# Nanobody mutations against an AlpA family transcriptional regulator

A single tryptophan stands out at this site, a broad aromatic surface among leucines on a small, mostly helical protein. The protein is an AlpA family transcriptional regulator from bacteria, and the binder is a nanobody. Everything below, structures and binding outcomes alike, came from a computer model's predictions; nothing was measured.

Target sequence: MQEVQVSTQAQFKHFTHNDRVIKLRDVIELTGLKKTSIYNLIKKNEFPKQITLARNSVGWVQSEVLQWVNDLMINRDLLH

Starting nanobody: QVQLVESGGRLVQTGGSLRLSCAASGDISSIIAMGWFRQAPGKEREFVAAILWNAGITYYADSVAGRFTISRDNAKNTVALQMNSLKPEDTAIYYCAAVSLDDDDVIYNYWGQGTQVTVSS

Predicted starting complex, target first:
């Protein structure tokens, strides 16, 4: 018995099924945010934390960026 | 400022289909994502589906994956939720939601008024 989810999981595979560490360029493409806006949000502690990959290499976990978007939509305190 | 208006909620039989629509107006250039949430009586509001505005990437709650499809029409600034194989547990008020970032990098979120979906046995 095949689950209807097969087509949805195929879509998620192209997007998120192998959760990955993404770089700033990928974050810009994913979210549509400008580079300056991302760093301003980081400075305000309003964006997912970077992770260190190597001495001079940082990135973000893609699923955490998506969860951040979801959390922003849910947050009722920002509806003022 | 963004205004969201939902439409399409109604009574439908188990196994049926229904399409919800959400029209966005105002400063839509600042939107970074739109989505759908639902709230059944006595339950907390739960995530249903979302679409990232720039990339067009969609994602879904496990409970609706494979049955619901979110899509957007950029020409009309409209997001739709196609709901197939509806079950009584899908009965809820469905809310359109958006999140935006203004020119001062302030985050805002918006909710529509909600549209009632009722799935009968």
């Amino acid at each position: 018995m095949q689950e209807v989810q097969v087509s949805t999981q195929a879509q998620f595979k192209h997007f998120t099924h192998n959760d990955r560490v993404i770089k700033l360029r990928d974050v810009i493409e994913l979210t549509g945010l400008k580079k300056t806006s991302i760093y301003n949000l980081i400075k305000k502690n309003e964006f997912p934390k970077q992770i260190t990959l190597a001495r001079n290499s940082v990135g973000w976990v893609q699923s955490e960026v998506l969860q951040w978007v979801n959390d922003l939509m849910i947050n009722r305190d920002l509806l003022h | 400022q963004v205004q969201l208006v939902e439409s399409g909620g109604r009574l439908v039989q188990t196994g049926g289909s229904l399409r919800l629509s959400c029209a966005a107006s105002g400063d839509i250039s600042s939107i970074i994502a739109m989505g759908w949430f639902r709230q059944a009586p006595g339950k907390e509001r739960e995530f249903v589906a979302a679409i990232l505005w720039n990339a067009g990437i969609t994602y879904y709650a496990d409970s609706v994956a494979g049955r619901f499809t979110i899509s957007r029409d950029n020409a009309k600034n409209t997001v739709a939720l196609q709901m197939n194989s509806l079950k009584p547990e899908d009965t809820a008020i469905y809310y359109c939601a958006a999140v935006s970032l203004d020119d001062d990098d302030v985050i805002y979120n918006y909710w529509g008024q909600g549209t009632q979906v009722t799935v009968s046995s």

Numbering runs sequentially along each chain, not by an antibody scheme. The tryptophan is the target's W68. In the starting model, the binder's I32 (CDR1) packed on it and on L33. In CDR2, L52 sat on L30, L66 and V69, while Y59 lay against F12, F15 and N70 and hydrogen-bonded to N70. In CDR3, V99 covered L72 and M73, L101 and I107 filled in around L41, D105 hydrogen-bonded to S37 and N40, and N109 bonded to the backbone of M73. This was the first working design.

Trial 1. The mutations were L52→R and T58→E, both in CDR2. Summed up in a word, the pair was predicted to be worse. L52 had packed on the target's L30, L66 and V69, and T58 had only brushed F15. The model settled on no reliable pose for the variant, so its new contacts are unknown. Two charges placed beside a mostly greasy patch may be the reason. The working design stayed as it was.

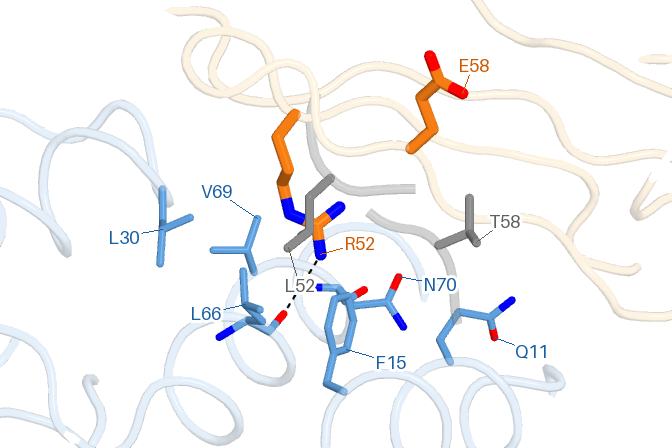
L52→R and T58→E, with the target's F15, L30, L66, V69 and N70 among the residues drawn; old side chains are gray, new ones orange and target residues blue. In every panel, a dashed line is a polar contact in that particular model; the discussion ignores those that don't recur across predictions.

Trial 2. The mutations were A98→S and D105→N, both in CDR3. With these taken on, the binder's engagement with the target was predicted to be impaired. A98 had touched M73 only lightly. D105 had hydrogen-bonded to S37 and N40, and its backbone had bonded to K44. No trustworthy pose came back. Asparagine is close to aspartate in size but lacks its negative charge, which may have mattered near the positive K44. The working design was kept.

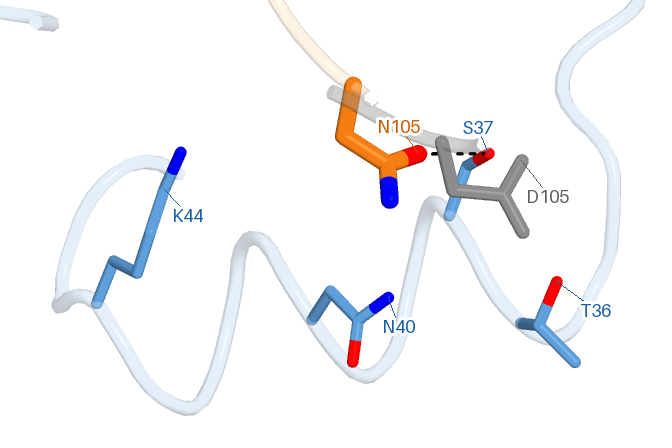
D105→N, with the target's T36, S37, N40 and K44.

Trial 3. The mutations were L52→A and Y59→V, both in CDR2. The variant's bond with the target was modelled as weaker than the working design's. L52 had covered L30, L66 and V69; Y59 had packed on F12, F15 and N70 and hydrogen-bonded to N70. The variant's pose was too uncertain to read. Both side chains shrank, and valine can't make the tyrosine's hydrogen bond, so lost contact is a likely cause. The working design did not change.

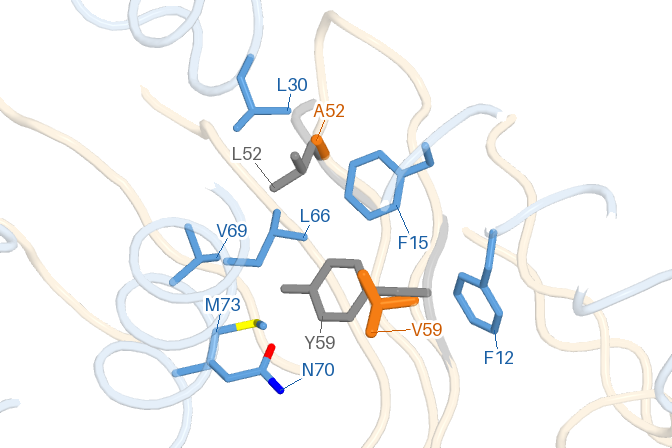
Y59→V and L52→A, laid onto the earlier design's pose, with the target's F12, F15, L30, L66, V69, N70 and M73.

Trial 4. The mutations were N54→K in CDR2 and N109→R in CDR3. In terms of predicted binding, the pair was a step backward from the working design. N54 had hydrogen-bonded to the backbone of E29 and packed on G32; N109 had bonded to the backbone of M73 and packed on its side chain. The model gave no dependable picture of the replacements. Both are longer and positively charged, and may have fitted poorly where a compact asparagine had sat. Neither was carried forward.

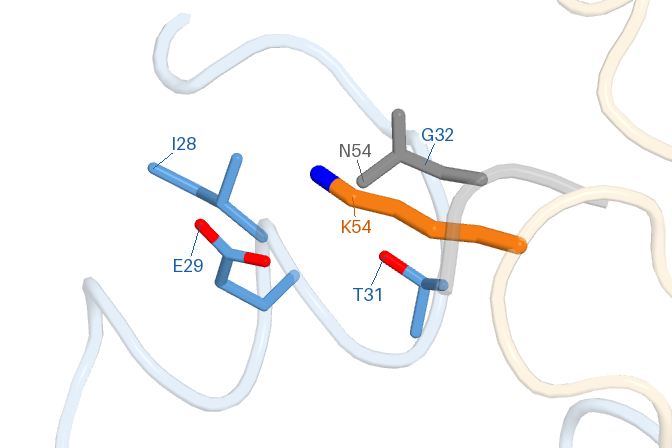
N54→K, with the target's I28, E29, T31 and G32.

Trial 5. The mutations were L52→F in CDR2 and N109→F in CDR3. Modeling suggested that the binder lost affinity for the target. L52 had packed on L30, L66 and V69, and N109 had held the backbone of M73. Again no pose could be relied on. Phenylalanine is greasy but bulkier than leucine, and at 109 it can't replace asparagine's side-chain hydrogen bond; either could have contributed. The working design stood.

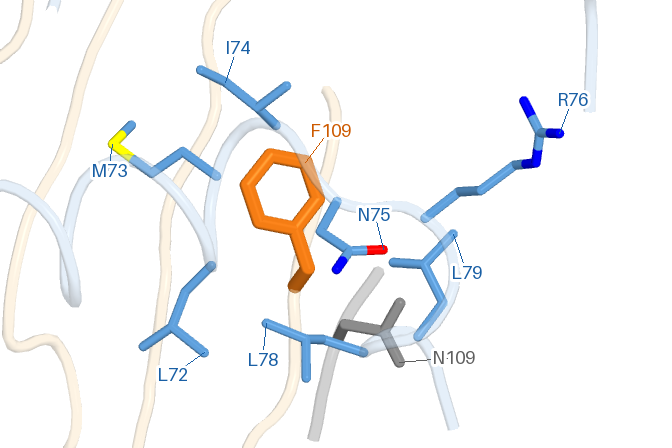
N109→F, with the target's L72, M73, I74, N75, R76, L78 and L79.

Trial 6. The mutations were T58→E in CDR2 and N109→K in CDR3. The word for this pair, going by the prediction, was worse. T58 had made only faint contact with F15, whereas N109 had bonded to the backbone of M73 and packed on it. The variant's contacts could not be read with confidence. Losing the compact asparagine is the likelier cause, though the pair can't separate the two mutations. The working design remained in place.

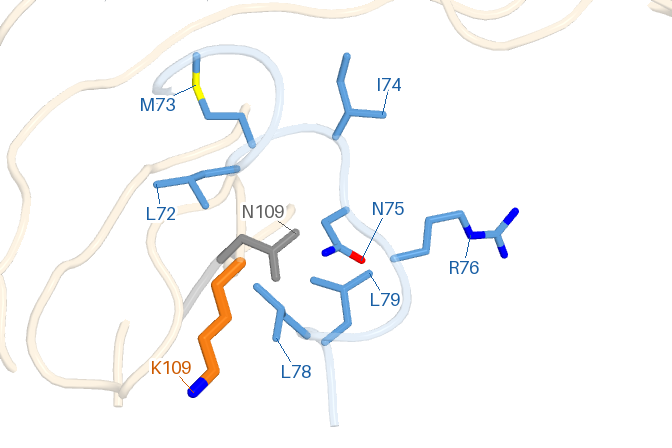
N109→K, laid onto the earlier design's pose, with the target's L72, M73, I74, N75, R76, L78 and L79.

Trial 7. The mutation was A50→E, alone, in CDR2. With it, the binder's engagement with the target was predicted to be impaired. A50 is a small residue that had lightly touched N70 and M73. No reliable pose emerged with glutamate there. A larger, charged side chain probably suited this tight spot beside a methionine badly. The working design was unchanged.

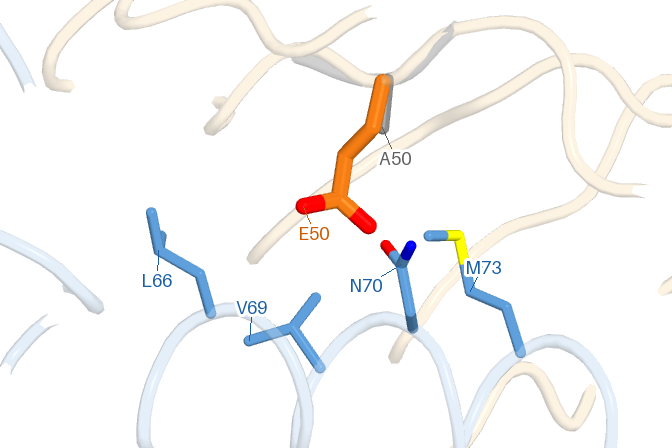
A50→E, laid onto the earlier design's pose, with the target's L66, V69, N70 and M73.

Trial 8. The mutations were N54→S and Y59→F, both in CDR2. The variant's bond with the target was modelled as about as strong as the working design's. S54 kept the hydrogen bond to the backbone of E29 but no longer packed on G32. F59 still packed on F12 and F15 and added L66, but lost the hydrogen bond to N70. Contacts from F47 to N70 and from L52 to L66 also went. The aromatic ring that stayed may have offset these losses. With no predicted gain, the pair was not carried forward.

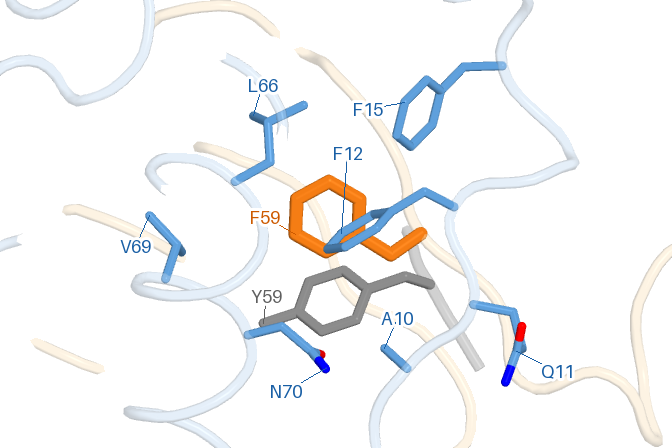
Y59→F, with the target's A10, Q11, F12, F15, L66, V69 and N70.

Trial 9. The mutations were L52→M and Y59→W, both in CDR2. In terms of predicted binding, the pair was a very large improvement over the working design. M52 kept L30, L66 and V69 and added T31. W59 held F12 and the hydrogen bond to N70, gave up F15, and reached L66 and V69. Tryptophan's larger ring, still able to hydrogen-bond, plausibly helped, but the pair doesn't show how much each mutation gave. Both went into the new working design.

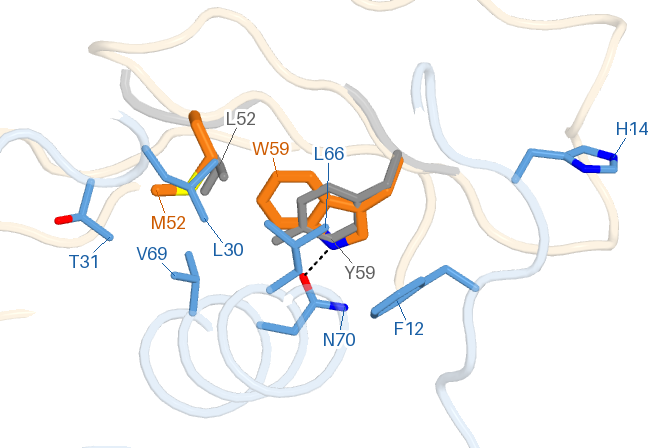
Y59→W and L52→M, with the old binder laid onto the new pose and the target's F12, H14, L30, T31, L66, V69 and N70.

Trial 10. The mutation was A50→E again, now on the new working design. Modeling suggested that the binder lost a great deal of affinity for the target. As before, alanine had lightly touched N70 and M73, and no confident pose came back for glutamate. The same inference holds: this small space seems not to take a large, charged side chain. The working design kept A50.

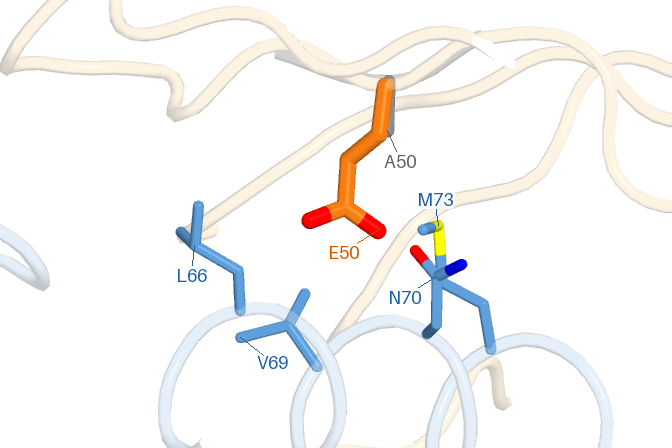
A50→E on the newer design, laid onto that design's pose, with the target's L66, V69, N70 and M73.

Trial 11. The mutation was L101→F, alone, in CDR3. In a word, the prediction was worse. L101 had packed on L33 and L41; F101 kept only L33. The backbone bond from D105 to K44 and the packing of N109 on L78 were lost too, while I32 gained T31 and W111 gained V4. The bulkier ring probably fitted less well beside L41. L101 was retained.

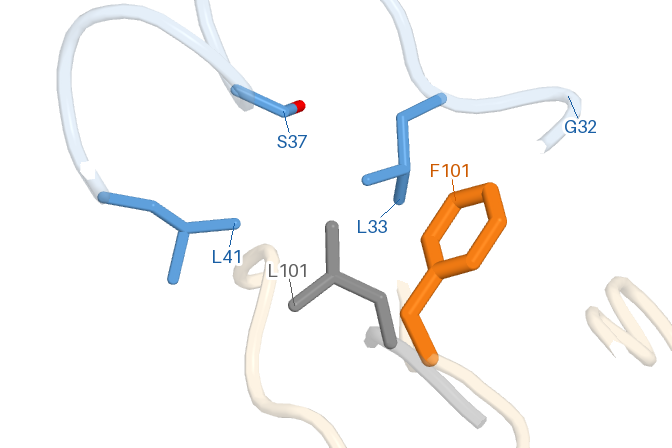
L101→F, with the target's G32, L33, S37 and L41.

Trial 12. The mutations were W59→F in CDR2 and V99→F in CDR3. With both in place, the binder's engagement with the target was predicted to be severely impaired. W59 had packed on F12, L66 and V69 and hydrogen-bonded to N70; V99 had packed on L72 and M73. The variant's pose could not be trusted. F59 would lose the hydrogen bond and F99 would add bulk, but the pair can't say which mattered more. The working design held.

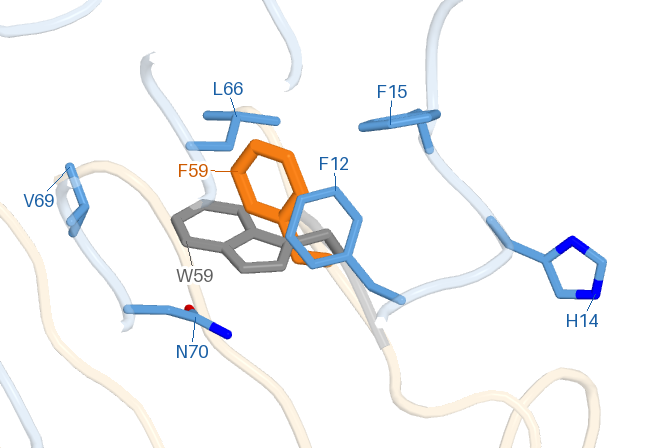
W59→F, laid onto the earlier design's pose, with the target's F12, H14, F15, L66, V69 and N70.

Trial 13. The mutation was I32→R, alone, in CDR1. The variant's bond with the target was modelled as weaker than the working design's. Both I32 and R32 packed on L33, so that contact survived, while N109 lost its packing on L78. A positive charge set against a leucine is a probable cost. I32 stayed in the working design.

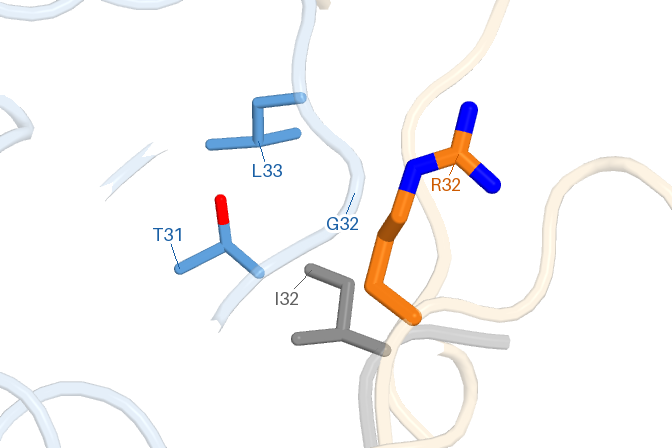
I32→R, with the target's T31, G32 and L33.

Trial 14. The mutations were I57→V in CDR2 and L101→I in CDR3. In terms of predicted binding, the pair was an improvement over the working design. V57 kept its packing on L30. I101 held L33 and exchanged L41 for W68, and I32 moved from L33 to W68. More greasy contact with the tryptophan may explain the gain, though the two mutations were not tested apart. Both were carried forward.

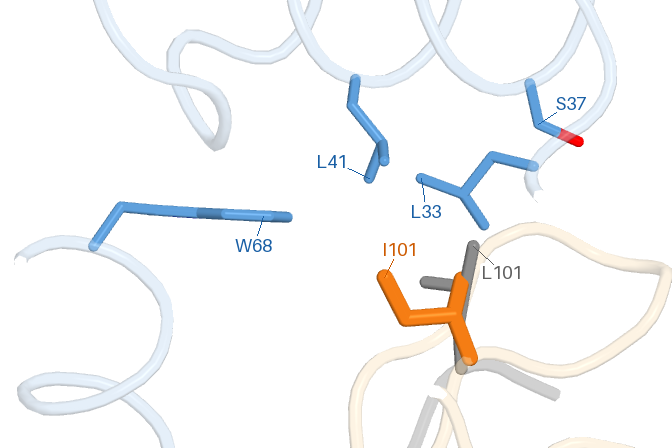
L101→I, with the target's L33, S37, L41 and W68.

Trial 15. The mutations were M52→L and A55→G, both in CDR2. Modeling suggested that the binder lost much of its affinity for the target. L52 kept L30, L66 and V69 but dropped T31, and G55 only grazed L30, where A55 had packed. I32 and I101 both came off W68, though I107 moved onto it, and the backbone bond from D105 to K44 was lost. The smaller hydrophobic surface in CDR2 may be part of the cause. M52 and A55 were kept.

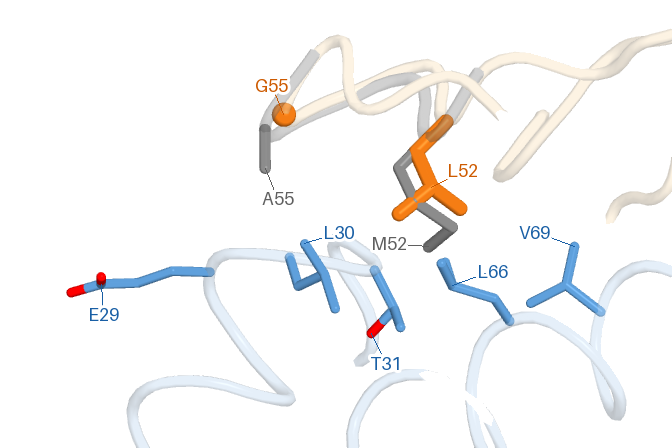
M52→L and A55→G, with the target's E29, L30, T31, L66 and V69.

Trial 16. The mutation was M34→V, alone, in CDR1. The word for it, on the model's evidence, was better. Methionine and valine alike made only slight contact with M73. Elsewhere, I107 gained W68, Y108 gained H80, and I32 returned from W68 to L33, while M52 lost L66 and N54 lost its bond to the backbone of E29. This mix of gains and losses doesn't clearly explain the result. V34 joined the working design.

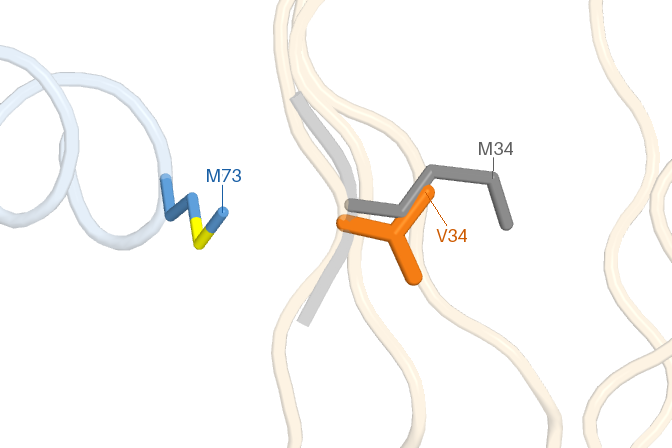
M34→V, with the target's M73.

Trial 17. The mutations were G35→S in CDR1 and V99→E in CDR3. With them, the binder's engagement with the target was predicted to be badly impaired. S35 now packed on M73, and E99 still packed on L72 and M73, but the whole pose shifted. M52 regained L66 and N54 regained E29 and G32, while F47 lost N70, V57 lost L30 and W59 lost F15. A negative charge against two greasy residues is a likely culprit, though G35→S can't be ruled out. The working design was left alone.

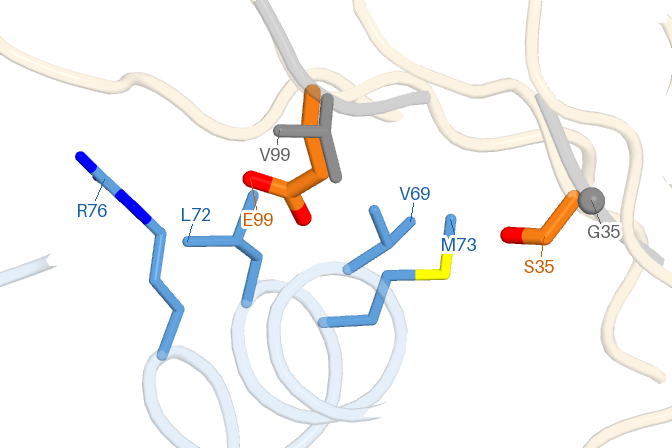
V99→E and G35→S, with the target's V69, L72, M73 and R76.

The best design overall was therefore the one from Trial 16, carrying M34→V, L52→M, I57→V, Y59→W and L101→I. It was predicted to bind far better than the starting nanobody, with a confident modelled interface.

Final nanobody: QVQLVESGGRLVQTGGSLRLSCAASGDISSIIAVGWFRQAPGKEREFVAAIMWNAGVTWYADSVAGRFTISRDNAKNTVALQMNSLKPEDTAIYYCAAVSIDDDDVIYNYWGQGTQVTVSS

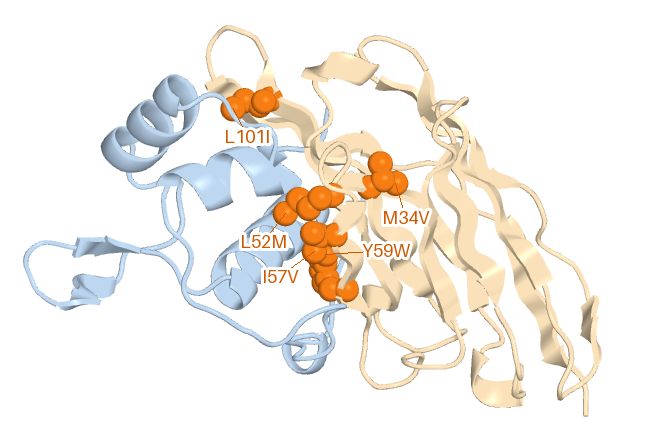
The whole final complex, target in pale blue and binder in pale orange, with the side chains that differ from the start shown as orange spheres.

What this target wants from a binder, as far as the predictions go, is a greasy face with a few well-placed polar contacts. Position 59 favors a large aromatic: tryptophan, which packs around F12 and V69 and bonds to N70, is in the best design, phenylalanine gave mixed results, and valine fared poorly, always alongside another mutation. Position 52, over L30, favors a flexible, medium-sized hydrophobic such as methionine; arginine, alanine and phenylalanine all came out worse there, but never alone.

Near L33 and W68, the predictions favor isoleucine at 32 and, with less certainty, at 101. Arginine at 32 and phenylalanine at 101 each lost when tested alone. Position 99, against L72 and M73, seems to want a modest hydrophobic like valine, since the pairs with phenylalanine or glutamate there did badly.

Among the polar positions, N109 is best left alone: it bonds to the target's backbone around M73, and every pair that replaced it was predicted to be worse. D105, facing S37, N40 and K44, also looks worth keeping, on the evidence of one paired trial. The clearest thing to avoid is glutamate at position 50, which failed alone in two different designs. More broadly, the predictions speak against putting charge or extra bulk where a small or greasy side chain already fits.